# Nanobody swaps against a Paenibacillaceae DUF4183 protein

A valine on an exposed strand sits at the centre of this site, with an isoleucine, a proline and several polar loops around it. The target is a DUF4183 domain-containing protein from Paenibacillaceae, possibly just one domain of it, and the binder is a 121-residue nanobody. Nothing here is measured: the structures and the effects on binding are all computed predictions.

Target sequence: MPIVVPFEASRKFVTTAGQGTGSDASFSIAATSFIDDTGNSAIAFPNRYSYYLLDINGVLQLSSASTVSGNSITIPNGDTLDANIPILVEFIVN

Starting nanobody: QVQLVESGGGMVQPGGSLRLSCAASGFTFSYYIMSWVRRAPGKGPEWVSTIFYNDGMTSYADSVKGRFTISRDNAKNTLYLQMNSLKPEDTALYYCARGVINKGKLLSDHWGQGTQVTVSS

Computed backbone of the complex, before any changes:
Amino acid sequence: MPIVVPFEASRKFVTTAGQGTGSDASFSIAATSFIDDTGNSAIAFPNRYSYYLLDINGVLQLSSASTVSGNSITIPNGDTLDANIPILVEFIVN
Amino acid sequence: QVQLVESGGGMVQPGGSLRLSCAASGFTFSYYIMSWVRRAPGKGPEWVSTIFYNDGMTSYADSVKGRFTISRDNAKNTLYLQMNSLKPEDTALYYCARGVINKGKLLSDHWGQGTQVTVSS
Repeated sequence: MPIVVPFEASRKFVTTAGQGTGSDASFSIAATSFIDDTGNSAIAFPNRYSYYLLDINGVLQLSSASTVSGNSITIPNGDTLDANIPILVEFIVN
Repeated sequence: QVQLVESGGGMVQPGGSLRLSCAASGFTFSYYIMSWVRRAPGKGPEWVSTIFYNDGMTSYADSVKGRFTISRDNAKNTLYLQMNSLKPEDTALYYCARGVINKGKLLSDHWGQGTQVTVSS
């Protein structure tokens, strides 16, 4: 009997701060600028999830520090980050 | 100034194991995605494995999945590849590659000279 693959509990997306556009409160990074955890260019963030976690350079951010839509994440003042700083967004998907 | 130096290659019999190392210098290692790429004689480059910013986010080519384990030690600026259950088709020059993301694509912008792995009886 084949094992039914469990529902993926986590979807991870990685990029760097330099892939964002805009400034100040409007600084955002398009989902298509991320690589997903299969190594492929992302098309969109998940549109159904319990919550997400934003990690900037290994430091987990409060949920109030960002806003996600299906096509971007807005990170106020992210334009002040070193362009090479890694950005990880992890969605917990049920 | 960016330097990647691979080591740990050698000759082994089929079924054997090797552990490759890649010493990195000249850049902030923890900022970069790292990959192993191999080139068998007379063939083009073949992606082997990628480790994103930490050990919890890794990806493997189907041909090595379950046999190879990529890891990194950011405090030592070192990338590793543990290769178990080696097969003759794993014979290749193995390169450590530094990854950068541009417009959602992973590109390699630097790699070392490689370390030779030879699997034969």

Numbering runs sequentially along each chain, without an antibody scheme. In the starting model, Y31 of the binder's CDR1 lies against target N84, I85 and P86. From CDR2, F52, Y53 and M57 gather around target V14. From CDR3, I101 joins them, while the loop's backbone hydrogen-bonds to target Q19 and S41.

Each candidate is built on, and compared with, the best design so far, called the baseline. Swaps always refer to the binder.

## S59D + I101L

S59D + I101L is predicted to weaken binding. In the baseline, S59 in CDR2 only grazes target T38, while I101 rests on target V14, T15 and I35. The candidate cannot be placed reliably, so contacts do not reveal whether the new charge or the altered branching matters. Neither swap is kept.

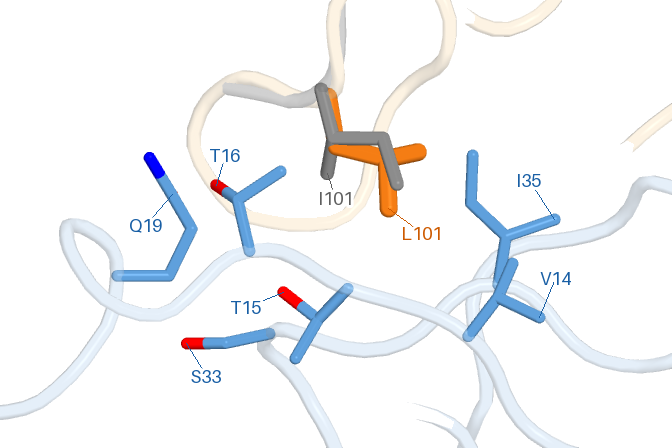
I101L laid onto the earlier pose near target V14, T15, Q19 and I35, with the old side chain gray, the new one orange and target residues blue. Here and below, any dashes link polar atoms that lie close in one sampled model; the text follows the consensus of the predictions, so the two can differ.

## I33P

I33P comes out ahead in the prediction and becomes the baseline. This CDR1 isoleucine only brushes target V14, and the proline makes no lasting contact, so direct contacts do not explain the gain. Proline restricts the backbone and may help hold the loop in a useful shape.

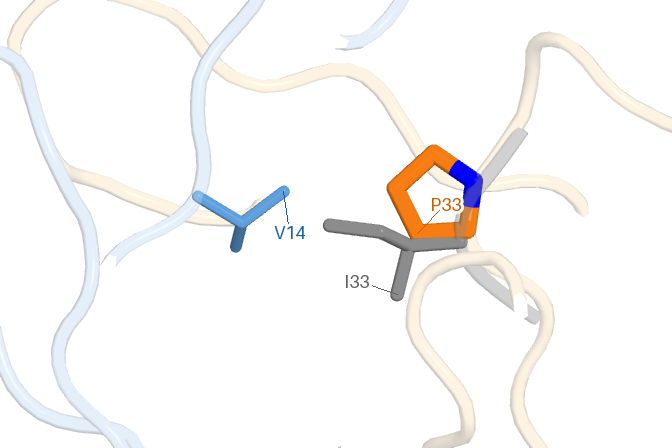
I33P beside target V14.

## F52L + Y53W

Predicted affinity falls with F52L + Y53W, and the baseline stands. F52 spans target V14 and I35, whereas leucine reaches only V14. Tryptophan at 53 covers target V14 and P86 just as tyrosine does, so its extra bulk finds no new partner. Either swap could be responsible.

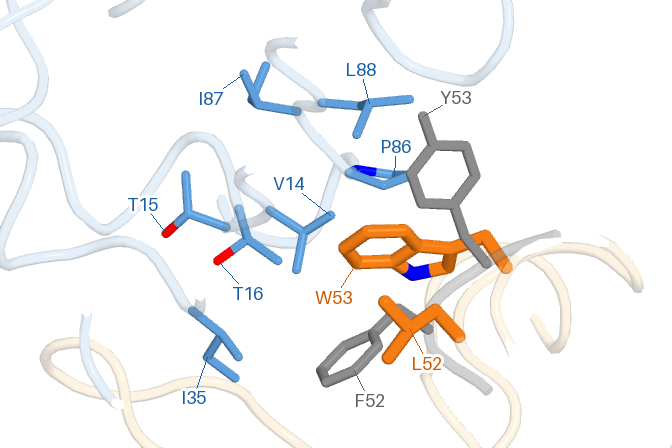
F52L and Y53W with target V14, I35 and P86.

## Y32L

Y32L is predicted to impair binding and is dropped. Y32 skims target N84, and leucine has no stable contact. Elsewhere, binder Y53 leaves target V14 and hydrogen-bonds to target D55 and the G58 backbone, while binder F52 picks up target G39. The tyrosine may therefore matter by supporting nearby loops.

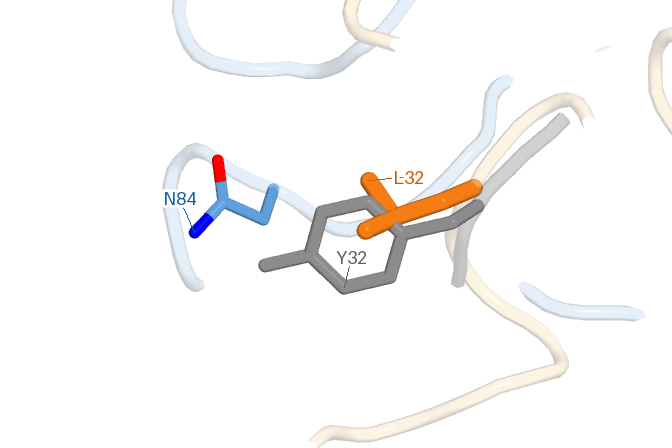
Y32L next to target N84.

## F52Y + I101W

With F52Y + I101W, the nanobody is far less likely to bind, by the model. Both original residues lie against target V14 and I35, and the candidate has no trustworthy pose. A hydroxyl or a bulky indole could disturb this nonpolar cluster, but their effects cannot be separated. The pair is discarded.

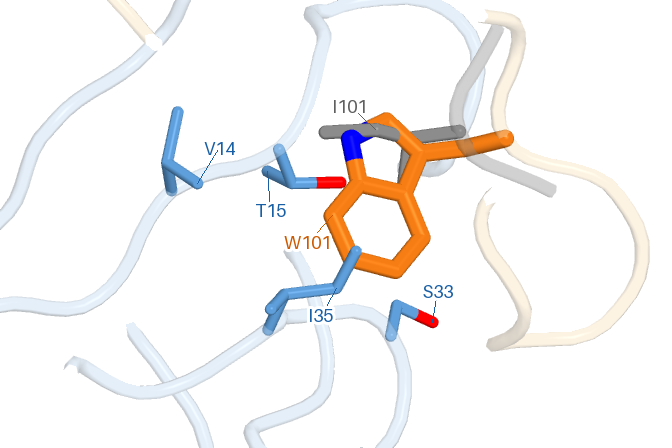
I101W overlaid on the earlier pose, among target V14, T15, S33 and I35.

## F52P + N102E

F52P + N102E is predicted to weaken binding sharply, leaving the baseline unchanged. Proline removes the ring that covers target V14 and I35 and may distort CDR2. Glutamate adds charge where N102 lightly meets target Q19. With no dependable pose, both explanations remain guesses.

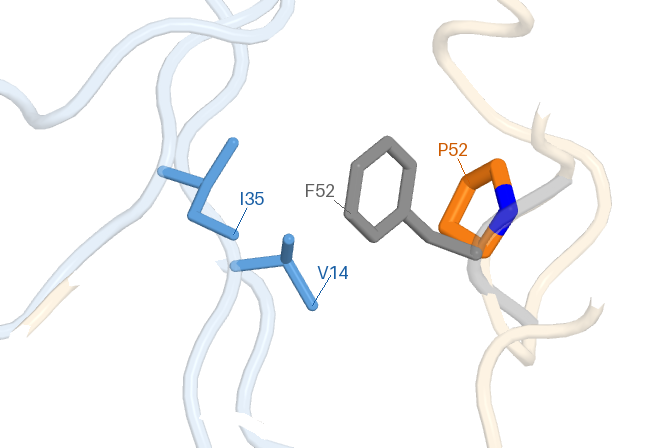
F52P superimposed on the earlier pose beside target V14 and I35.

## F52I

F52I leaves predicted affinity about level and is not adopted. Isoleucine keeps target V14 but loses I35. Binder Y31 gains target N57, and binder Y53 trades target V14 for hydrogen bonds to target D55 and the G58 backbone. An aromatic ring at 52 thus seems dispensable. Y53 also moves this way with Y32L, so that shift alone probably does not explain the earlier loss.

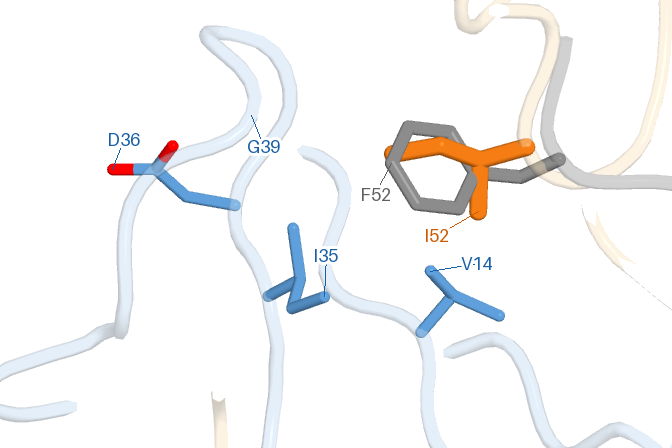
F52I near target V14, I35, D36 and G39.

## M57A

M57A comes out far behind in the prediction, so methionine stays. Its long, flexible side chain lies across target K12, V14, D36 and D37, while alanine holds none of them. The pose shifts, binder I101 loses target V14, and binder G104 loses its backbone hydrogen bond to target S33. M57 appears to anchor the wider interface.

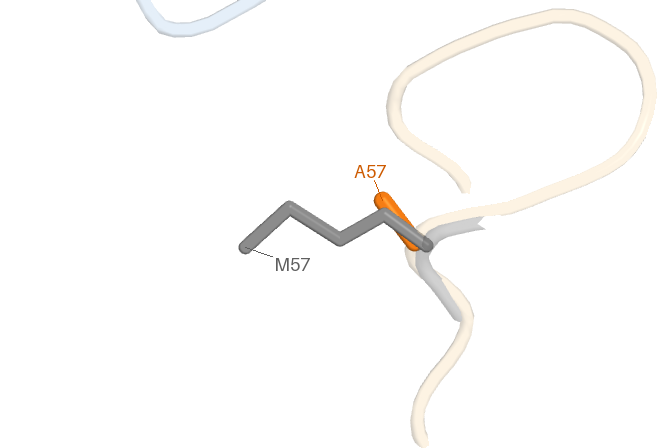
M57A with the old binder laid onto the new pose, where no target residue is near enough to draw.

## Y31F + Y53W

Y31F + Y53W is predicted to impair binding and is set aside. Phenylalanine retains target N84, I85 and P86 and adds N57, while tryptophan retains target V14 and P86. These contacts do not account for the decline. Y53W now appears in two losing pairs, which makes it suspect without isolating it.

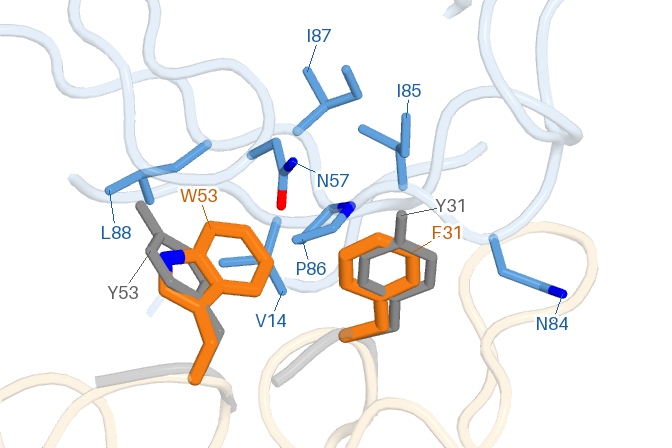
Y31F and Y53W against target V14, N57, N84, I85 and P86.

## G56V + N102Q

G56V + N102Q makes little difference to predicted binding. Valine settles against target K12, which glycine hardly reaches, and glutamine meets target Q19 as faintly as asparagine does. The added packing brings no net benefit in this pair, and the baseline holds.

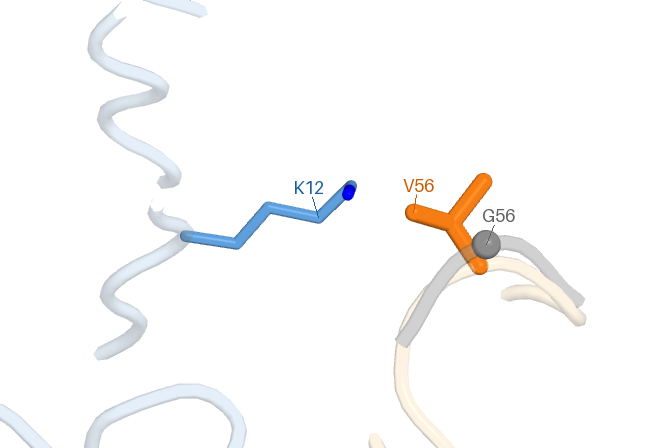
G56V alongside target K12.

## S30Q

S30Q comes out roughly even in the prediction and is not carried forward. Serine sits at the fringe of target P86, whereas glutamine hydrogen-bonds to target N57. A bond at the rim competes with water, which may be why it earns so little.

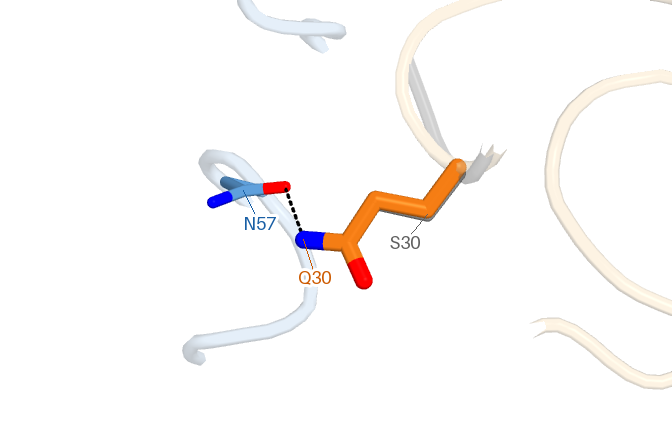
S30Q with target N57.

## N102G

Predicted affinity falls with N102G, so asparagine remains. Both residues make only glancing contact with target Q19, leaving the loss unexplained at the interface. Glycine may loosen CDR3, whose neighbouring backbone groups form hydrogen bonds with the target.

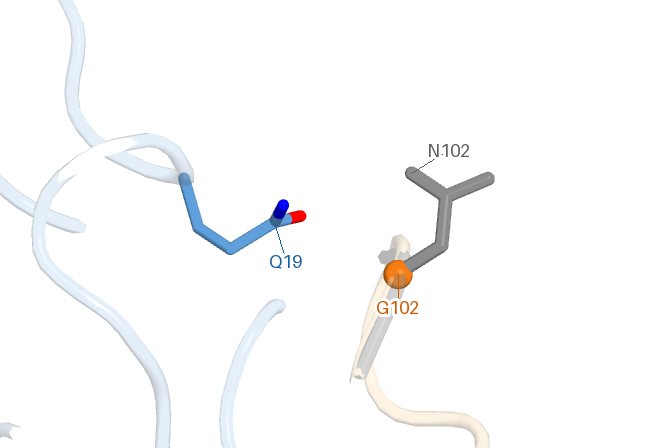
N102G near target Q19.

## G104N

G104N is predicted to weaken binding greatly and is rejected. In the baseline, the G104 backbone hydrogen-bonds to the target's S33 backbone and to S41. Asparagine keeps the S41 bond, presses against target T32, S33, F34 and S41, and adds bonds to S41 and the T32 backbone. Binder Y31 also gains target N57.

Despite these additions, the backbone pairing with target S33 disappears. Glycine probably permits a close approach or a backbone shape that the extra contacts cannot replace.

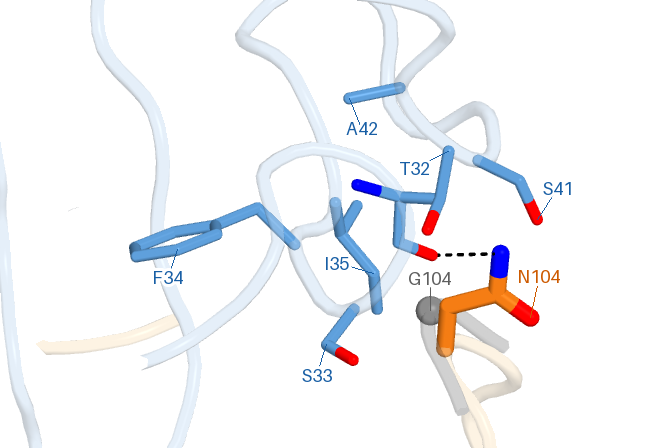
G104N among target T32, S33, F34 and S41.

## Y32I + G104R

The model makes Y32I + G104R much less likely to bind, and neither swap survives. Y32 lies at the edge of target N84, and G104 bonds to target S33 and S41, but the candidate finds no convincing placement. Crowding by arginine would fit the G104N result, although losing the tyrosine may contribute too.

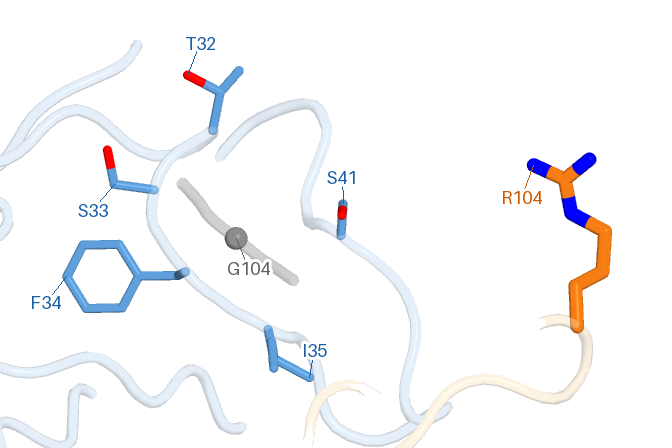
G104R laid onto the earlier pose by target T32, S33, F34 and S41.

## Y31L

Predicted binding is essentially unchanged by Y31L, and the baseline keeps tyrosine. Leucine gives up target N84 and I85 but stays on P86. Nonpolar contact with that proline may be most of what this position needs.

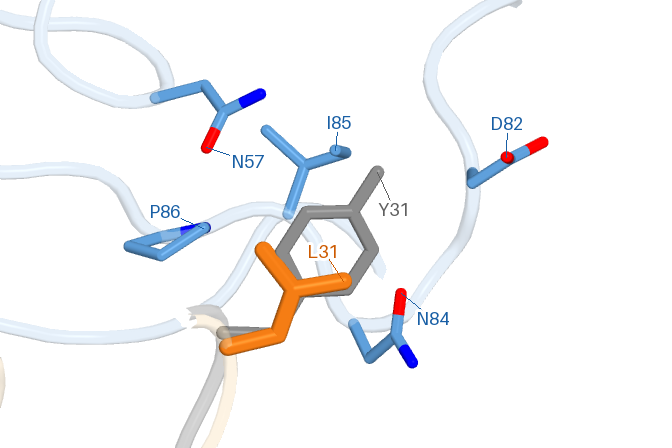
Y31L near target N84, I85 and P86.

## G104Q

With G104Q, predicted affinity falls steeply, so glycine is retained. No reliable pose shows what becomes of the backbone bonds to target S33 and S41. Together with G104N, this single swap suggests that even a neutral polar side chain fits poorly here.

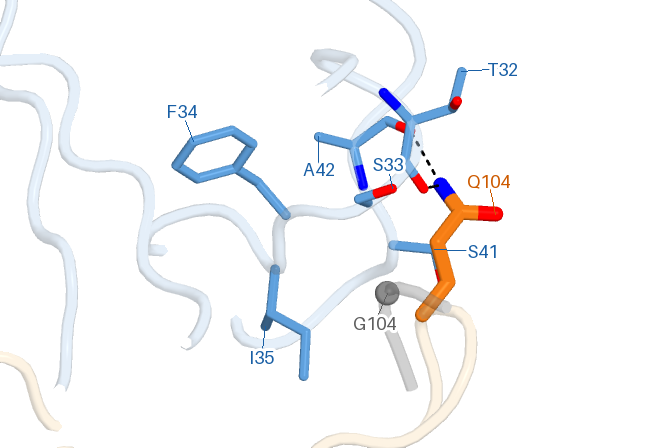
G104Q with target T32, S33, F34 and S41.

## S30N + S59I

S30N + S59I is predicted to strengthen binding, and both swaps join I33P in the baseline. Asparagine replaces a faint contact with target P86 by a hydrogen bond to target N57. S59 has no consistent partner, whereas isoleucine lies against target T38 and G39. The backbone of binder G56 also gains a bond to target K12.

Isoleucine plausibly suits the threonine methyl group and the open surface at glycine. Since S30Q reaches target N57 without benefit, S59I is a tempting explanation, but neither swap is tested alone.

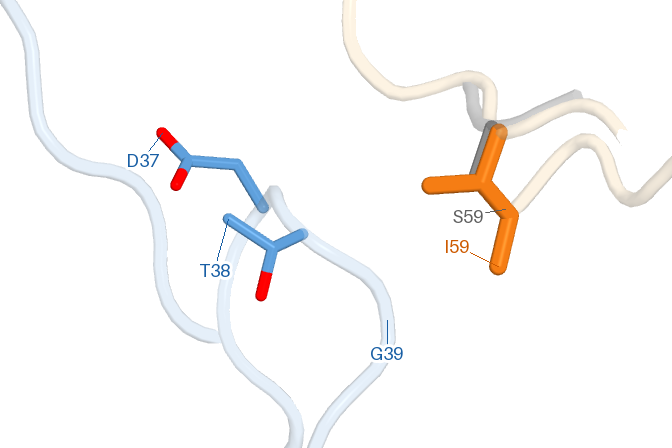
S59I beside target D37, T38 and G39.

## M57Y

M57Y comes out behind in the prediction and is not kept. Tyrosine preserves packing with target K12, V14 and D37, loses it with D36, and hydrogen-bonds to the target backbone at K12, I35, D36 and D37. A rigid ring may fit less comfortably than methionine, or the bonds may not repay the cost of taking a hydroxyl out of water.

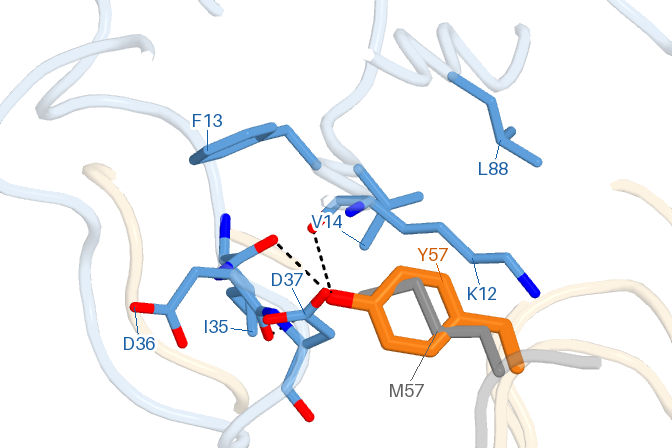
M57Y surrounded by target K12, V14, I35, D36 and D37.

## The final design and what this target wants

The best design overall is S30N + I33P + S59I. It comes out far ahead of the start in the prediction, with moderate confidence in the modelled interface.

Final nanobody: QVQLVESGGGMVQPGGSLRLSCAASGFTFNYYPMSWVRRAPGKGPEWVSTIFYNDGMTIYADSVKGRFTISRDNAKNTLYLQMNSLKPEDTALYYCARGVINKGKLLSDHWGQGTQVTVSS

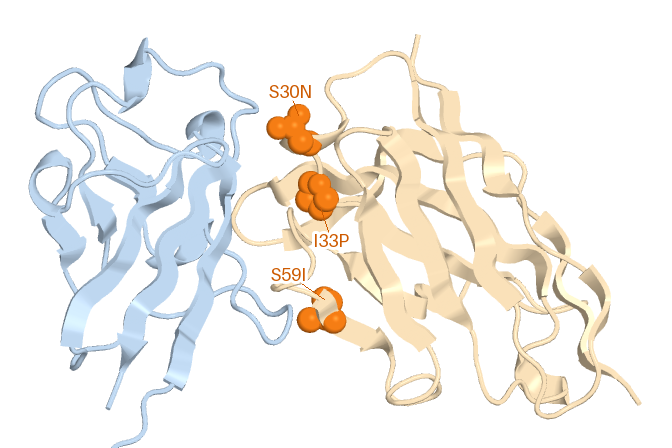
The whole final complex, with the target pale blue, the binder pale orange and side chains that differ from the start as orange spheres.

The predictions favor a hydrophobic cluster around target V14, built from binder F52, Y53, M57 and I101. Methionine does best among the residues tried at 57, while 52 also accepts isoleucine. In CDR3, they favor glycine at 104, whose backbone bonds to target S33 and S41, and an amide side chain over glycine at 102.

Around that core, they favor proline at binder position 33, tyrosine or leucine at 31 against target P86, and tyrosine at 32, which hydrogen-bonds to target N84 in the final model. Asparagine at 30 and isoleucine at 59 help as a pair.

The clearest things to avoid, by the model, are adding a side chain at 104 and trimming 57 to alanine. Tryptophan at 53, proline or tyrosine at 52 and replacements at 101 also look unfavorable, though they appear only in pairs. Extra hydrogen bonds alone are a poor guide here, since G104N and M57Y both add them and lower predicted affinity.